# A minibinder for a Corynebacterium Roadblock/LC7 domain protein

The binder covers a mixed surface on its target, a Roadblock/LC7 domain protein from Corynebacterium. Nonpolar side chains from helices and strands lie beside loops bearing aromatic, aliphatic and acidic residues.

Target sequence: MITPHSKIRTTDFDSNPLAQAAMPVLKDIFEALEGVNSIVLGTGDGLHICSMGLPSAVEGAQLAALNASMAGVSAAQSALLGHNDEEGAGTIVAMTLPDENLVIGSVSFPEVHDLLLGVSARNSQIGVVIQQTRKASKRLSKWLKK

Starting binder, 88 residues: SEDTSGMTPEELADHHRQRQARGYLRLMAYVGKRVGMPLEQRKADLREAREDLLRRFGKTPKVRRYISEEFEKVIAEAAEDYAAELAQ

Computed backbone of the complex, before any changes:
């Protein structure tokens, strides 16, 4: 039985090696921040890989798609401002909502397969959420590049 | 360079699903290679990825065919990668 309190969601298959490697990283974010609402790892094209803090994979899939859309808009704006996607590696998208901070960071590895890590927290300062998201993204990137 | 001008909403949705499927299959192959899995495990992971994609996106014959064709390309490339790794 999956514990309702943890609300851990992955793909339908336990053998997904990327999800298995990522879940400890997501757990460290969850433990380092207060008031975590969701942590979602997805592809740059919006496909959900794994998540934490959500009631089901449906919500994870929805957030993964939205994170990809926001990252795409951010990349387009960066390109208009004279930056390219290679220089945009490590870009952070941050949103301050009335009672919540959302941060989306890119996980850099071979240019064909960028990943997006989205972290949402209610009781953590935006700077701390950014720091934890960037740290986790770098950790995942190092694992992928090893 | 992708040209989506003139596509209906349904064609755009199918195009997006195809891009997601291609990216996912290739990501799973990359991860298998990166962790050094035996070829049969890499194939098993790719078959599971294919089934997951078909379950999520396989409502139309066009998208189902795309997923199957991309899977076959990726599985063949994984075998080539594995052979190259053994030759090192």
């Amino acid at each position: 039985m999956i514990t309702p309190h943890s609300k851990i969601r992955t793909t339908d298959f336990d053998s997904n090696p990327l999800a298995q490697a990522a879940m400890p990283v997501l757990k460290d974010i969850f433990e380092a921040l207060e008031g975590v609402n969701s942590i979602v790892l997805g592809t740059g094209d919006g496909l959900h890989i794994c998540s934490m803090g959500l009631p089901s994979a449906v919500e994870g899939a929805q957030l993964a798609a939205l994170n990809a859309s926001m990252a795409g808009v951010s990349a387009a704006q960066s390109a208009l401002l004279g930056h390219n996607d290679e220089e945009g590696a490590g870009t952070i998208v941050a949103m301050t909502l009335p009672d919540e901070n959302l941060v989306i960071g890119s996980v850099s590895f071979p240019e064909v397969h960028d990943l997006l890590l989205g972290v949402s927290a209610r009781n953590s300062q935006i700077g701390v959420v950014i720091q934890q998201t960037r740290k986790a993204s770098k950790r995942l990137s190092k694992w992928l590049k090893k | 360079s992708e040209d989506t001008s003139g596509m209906t909403p349904e064609e755009l949705a199918d195009h997006h699903r195809q891009r997601q499927a291609r990216g996912y299959l290739r990501l799973m192959a990359y991860v298998g290679k990166r962790v050094g899995m035996p070829l049969e495990q890499r194939k098993a992971d790719l078959r599971e990825a294919r089934e997951d994609l078909l379950r999520r996106f396989g409502k139309t014959p066009k998208v189902r065919r795309y997923i199957s064709e991309e899977f076959e390309k990726v599985i063949a490339e994984a075998a080539e990668d594995y052979a190259a790794e053994l030759a090192q």

Every structure and outcome here is computed from models of the complex rather than measured. Mutations always refer to the binder, and each round is compared with the current lead, initially the starting design.

## Round 1

Binder Leu27, in helix 1, rests against target Leu18 and Phe109, while binder Arg56, in helix 2, grazes target Leu47 and His48. What does p.Leu27His + p.Arg56Leu do?

Result: The pair is predicted to be very harmful, and no reliable pose emerges. Polar histidine may suit the nonpolar patch poorly, though neither mutation is isolated.

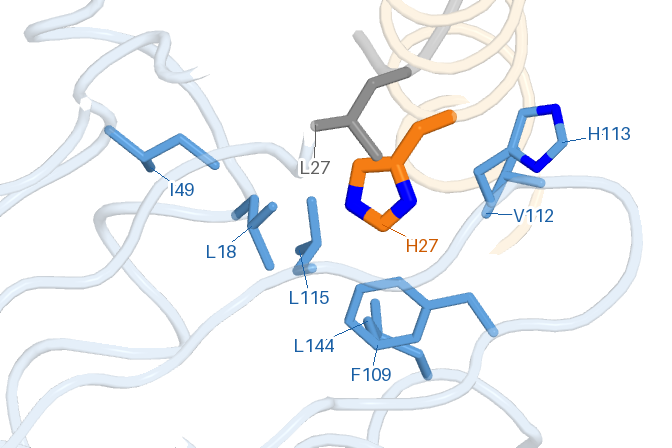
Binder p.Leu27His (old side chain gray, new orange) near target Leu18 and Phe109 (blue). Each close-up shows one of several predicted models, with close polar atoms joined by dashes; some don't hold up in repeat predictions, and the text doesn't count them.

## Round 2

Binder Tyr24 lies against target Leu47, a helical turn from binder Leu27 and its nonpolar patch. How does p.Tyr24Gln + p.Leu27Met fare?

Result: Predicted binding is far weaker, with the binder's placement uncertain. Losing either the ring or the branched side chain could loosen the packing.

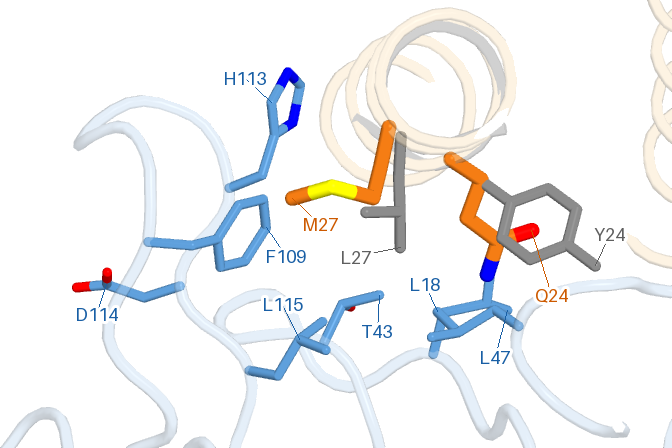
Binder p.Tyr24Gln + p.Leu27Met, overlaid on the earlier pose, near target Leu18, Leu47 and Phe109.

## Round 3

The binder's own Asp45, in helix 2, only brushes target Ser15 and Pro17. What follows from p.Asp45Leu?

Result: The modelled interface improves greatly, and this variant becomes the current lead. Leucine settles against target Pro17, whose nonpolar ring probably prefers a hydrocarbon neighbor to a charged one.

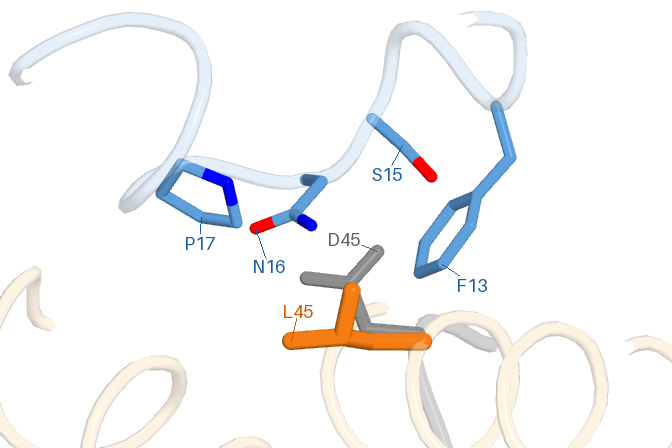
Binder p.Asp45Leu near target Phe13, Ser15 and Pro17.

## Round 4

Binder Arg34 hydrogen-bonds to the target's Trp143 backbone and touches its Lys146, while binder Asp52 has no consistent partner. What about p.Arg34Lys + p.Asp52Leu?

Result: The variant is inferior by the score. Lysine bonds to the backbones of target Trp143 and Lys146 and contacts Trp143 and Leu144, while leucine meets target Thr11. These contacts do not explain the decline.

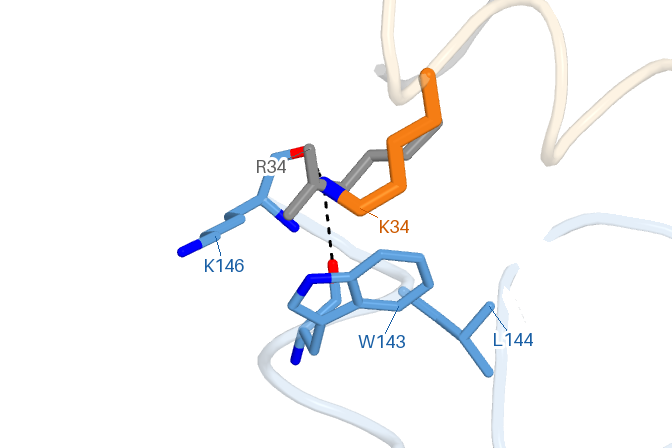
Binder p.Arg34Lys near target Trp143, Leu144 and Lys146.

## Round 5

Binder Arg19 forms a salt bridge with target Asp45 and a hydrogen bond with target His113, and binder Tyr24 covers target Leu47. What does p.Arg19His + p.Tyr24Ala do?

Result: The modelled interface deteriorates sharply, leaving no trustworthy pose. As in round 2, losing the tyrosine is a plausible but unisolated cause.

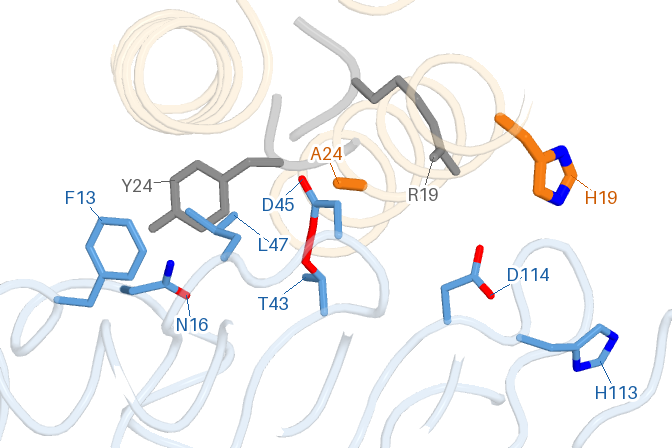
Binder p.Arg19His + p.Tyr24Ala near target Asp45, Leu47 and His113.

## Round 6

Binder Tyr30, in helix 1, nestles among target Phe109, Pro110, Glu111 and Leu144, hydrogen-bonding to that leucine's backbone. How does p.Tyr30Met compare?

Result: The modelled interaction gets much weaker. Methionine retains only target Phe109, although binder Asp52 now reaches target Phe13. The ring's breadth and its hydroxyl's bond are probably both missed.

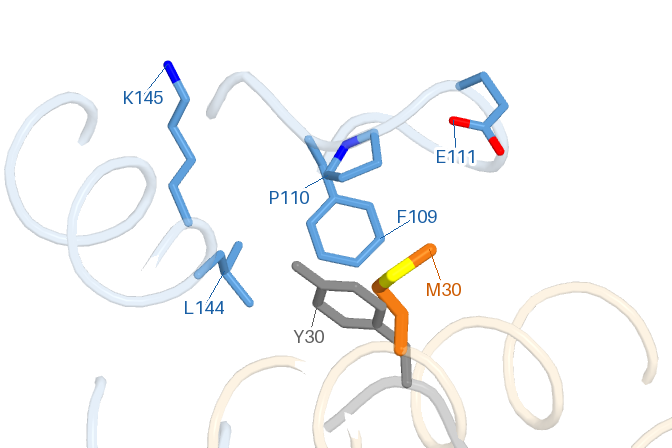
Binder p.Tyr30Met near target Phe109, Pro110 and Leu144.

## Round 7

What happens when p.Tyr30Asn puts a small polar side chain in that same niche?

Result: Predicted binding is again far weaker. Asparagine touches only target Phe109 and seems too short to span the site. Binder Tyr24 gains contacts, but binder Val31 and Arg34 lose target Pro17 and Lys146, respectively.

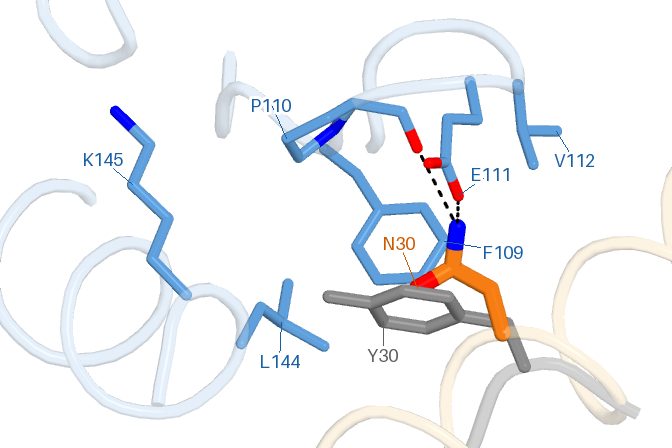
Binder p.Tyr30Asn near target Phe109, Glu111 and Leu144.

## Round 8

Binder Tyr24 leans on target Leu47. What does p.Tyr24Thr do alone?

Result: It is predicted to be very harmful. Threonine hydrogen-bonds to target Asp45 and the binder shifts. Its Arg19 and Gln20 lose their bonds to that aspartate, and its Leu27 leaves target Leu18. New helix 2 contacts fail to compensate, suggesting that the large ring holds helix 1 in position.

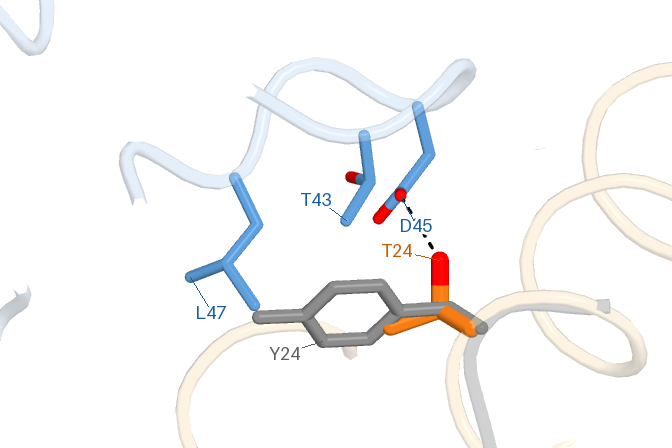
Binder p.Tyr24Thr near target Asp45 and Leu47, with the old binder overlaid on the new pose.

## Round 9

Binder Arg34 bonds to the target's Trp143 backbone, and binder Phe57, in helix 2, skims target Leu47. How does p.Arg34Lys + p.Phe57Leu fare?

Result: The pair is superior by the score and is carried forward in the current lead. Lysine repeats its round 4 contacts, while binder Leu57 and Gln20 both press against target Leu47. Closer packing there may help, as may lysine's added backbone bond, but their shares cannot be separated.

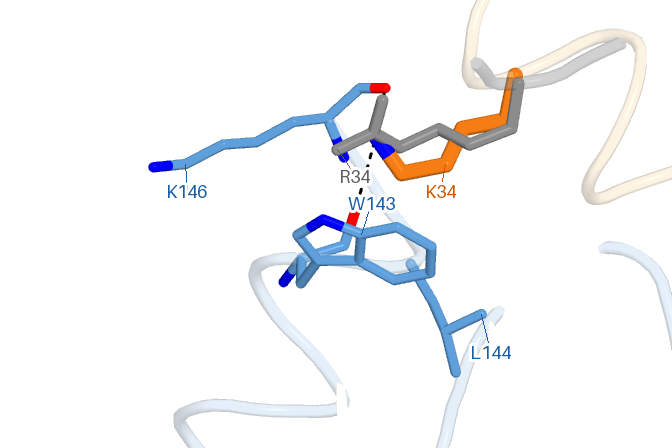
Binder p.Arg34Lys beside target Trp143, Leu144 and Lys146.

## Round 10

Binder Arg19, in helix 1, pairs with target Asp45. What does the charge reversal p.Arg19Asp do?

Result: It is predicted to be harmless, but is not kept. The new aspartate hardly reaches target Asp45. The lost salt bridge may contribute little, as is common where water competes for charges.

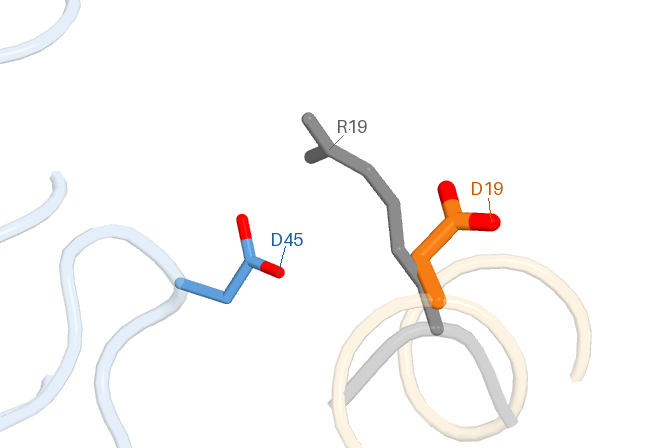
Binder p.Arg19Asp near target Asp45.

## Round 11

Binder His16, in helix 1, touches target Asp45 and hydrogen-bonds to its backbone. What about p.His16Leu?

Result: Predicted binding is about the same, so the current lead stands. Leucine loses the bond and makes only glancing contact, suggesting that this bond is dispensable.

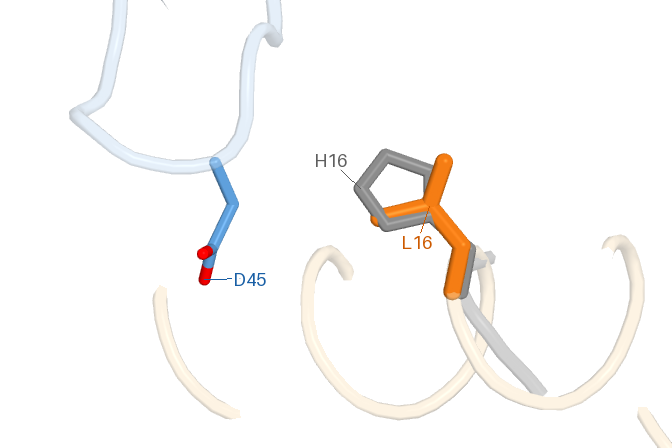
Binder p.His16Leu near target Asp45.

## Round 12

Binder Val31, in helix 1, sits against target Pro17 and Leu18. What follows from p.Val31Arg?

Result: The variant is far inferior by the score and cannot be placed with confidence. A long, charged side chain probably finds neither room nor a partner on this nonpolar patch.

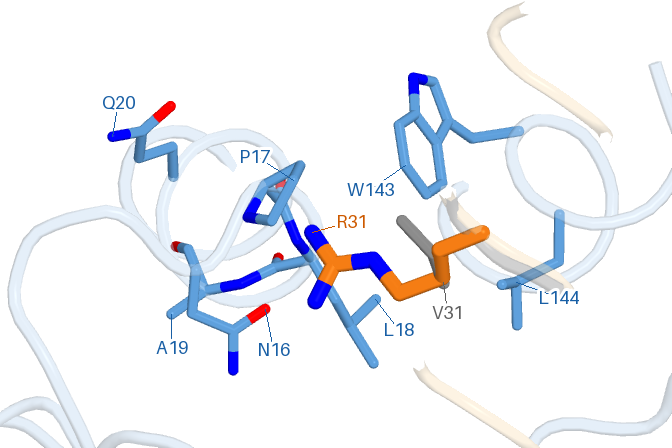
Binder p.Val31Arg, overlaid on the earlier pose, near target Pro17, Leu18 and Trp143.

## Round 13

Binder Ala49, in helix 2, touches target Phe13. How does p.Ala49Val compare?

Result: The modelled interaction holds steady, and alanine stays. Valine meets the same ring, apparently gaining little from its bulk. Binder Tyr30 picks up target Pro110, while binder Met28 loses target Asn16.

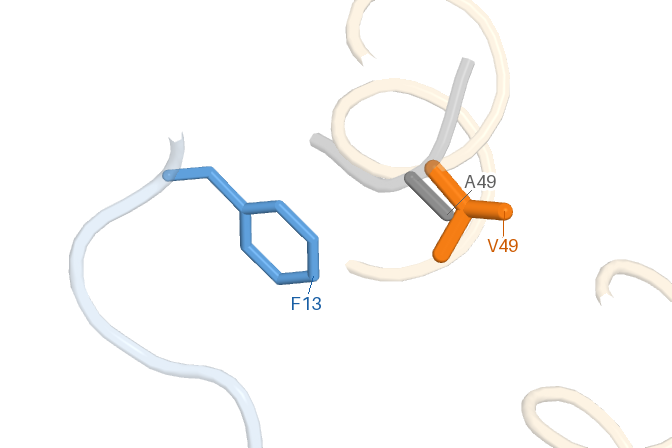
Binder p.Ala49Val near target Phe13.

## Round 14

Binder Val35, late in helix 1, contacts target Trp143. What does p.Val35Met do?

Result: It is predicted to be harmless, and the current lead is unchanged. Methionine reaches target Pro17 as well as Trp143, and binder Leu27 and Tyr30 gain contacts. Binder Val31 loses target Leu18, perhaps offsetting those gains.

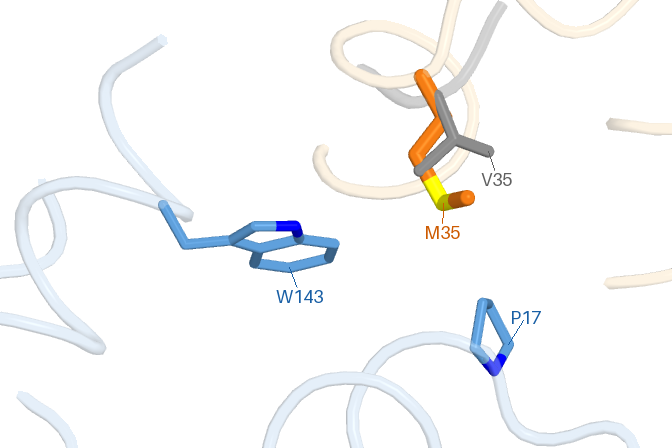
Binder p.Val35Met near target Pro17 and Trp143.

## Round 15

Binder Arg26, in helix 1, lightly brushes target Val112. How does p.Arg26Asn fare?

Result: The designs are about level by the score, and arginine stays. Asparagine's contact is similarly faint, so this position seems peripheral.

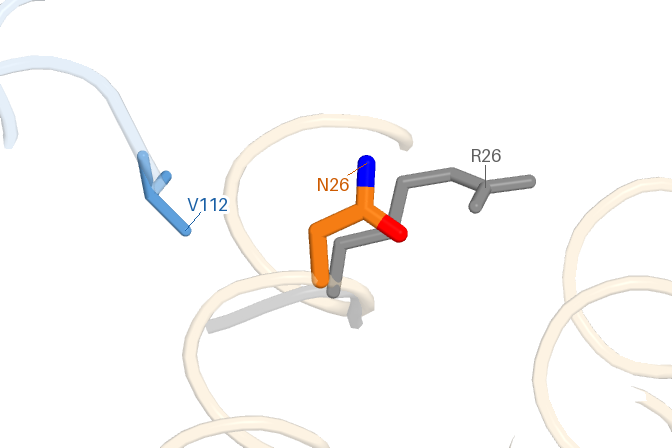
Binder p.Arg26Asn near target Val112.

## Round 16

Binder Ala49 and Asp52 touch target Phe13, with the aspartate close to the like-charged target Asp12. What about p.Ala49Ile + p.Asp52Pro?

Result: The modelled interface deteriorates. Isoleucine keeps target Phe13 and proline meets target Asp12. Binder Leu27 and Tyr30 gain packing, but binder His16 and Arg56 lose their hydrogen bonds to the target backbone. Proline may distort helix 2, though isoleucine's bulk could also matter.

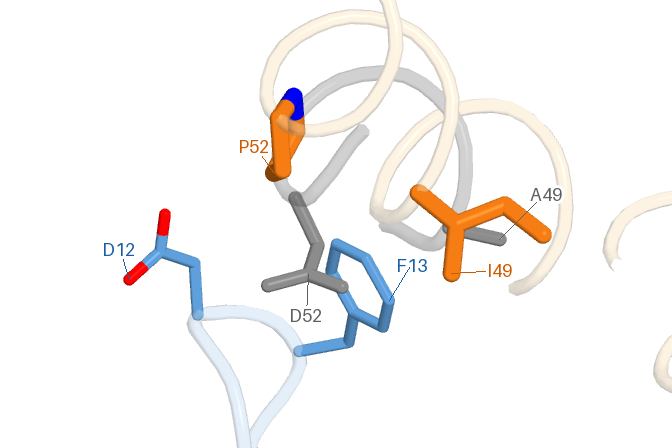
Binder p.Ala49Ile + p.Asp52Pro near target Asp12 and Phe13.

## Round 17

Binder Tyr30 contacts target Phe109, Glu111 and Leu144, still bonding to the leucine's backbone. What does p.Tyr30Arg do?

Result: Predicted binding is weaker. Arginine lies along target Phe109 and Val112 and forms a salt bridge with target Glu111, while binder Arg55 pairs with target Asp12. These gains apparently cannot replace the ring and its hold on target Leu144.

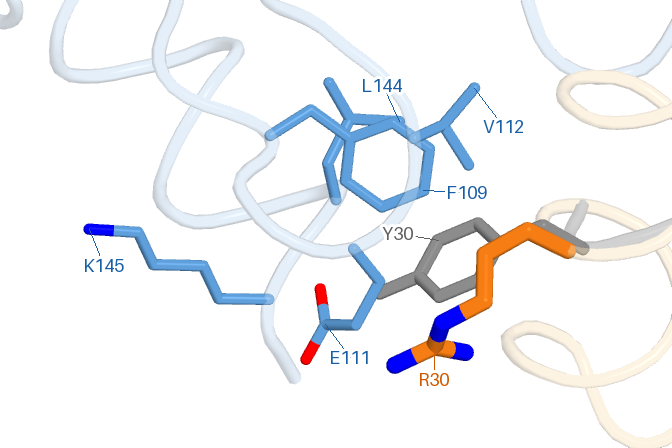
Binder p.Tyr30Arg near target Phe109, Glu111, Val112 and Leu144.

## What this target wants

The best design comes from round 9 and carries p.Arg34Lys + p.Asp45Leu + p.Phe57Leu. Its interface is modelled with confidence, and its predicted binding is far stronger than the starting design's.

Final sequence: SEDTSGMTPEELADHHRQRQARGYLRLMAYVGKKVGMPLEQRKALLREAREDLLRRLGKTPKVRRYISEEFEKVIAEAAEDYAAELAQ

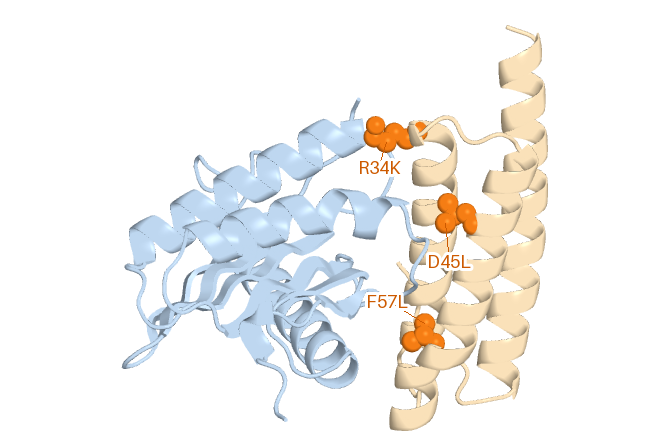
The final complex, with the target pale blue, the binder pale orange and side chains that differ from the start as orange spheres.

The predictions favor an interface carried by the middle of binder helix 1. Tyrosine suits position 24, over target Leu47 and Phe13, and position 30, spanning target Phe109 and the Leu144 backbone. Compact, nonpolar valine suits position 31. Leucine appears preferred at 27, though it was only replaced in paired mutations.

Around this core, the models favor leucine at binder position 45, against target Pro17, and the combination of lysine at 34 with leucine at 57. Binder positions 16, 19, 26, 35 and 49 each tolerate the single mutation tried, without predicted gain.

The predictions argue against replacing either tyrosine or pushing a bulky, charged side chain toward target Pro17 and Leu18. Replacing binder Asp52 also merits caution, although that evidence comes only from pairs. Overall, they favor close nonpolar packing, supported by tyrosine's hydrogen bond to the target backbone, over added salt bridges.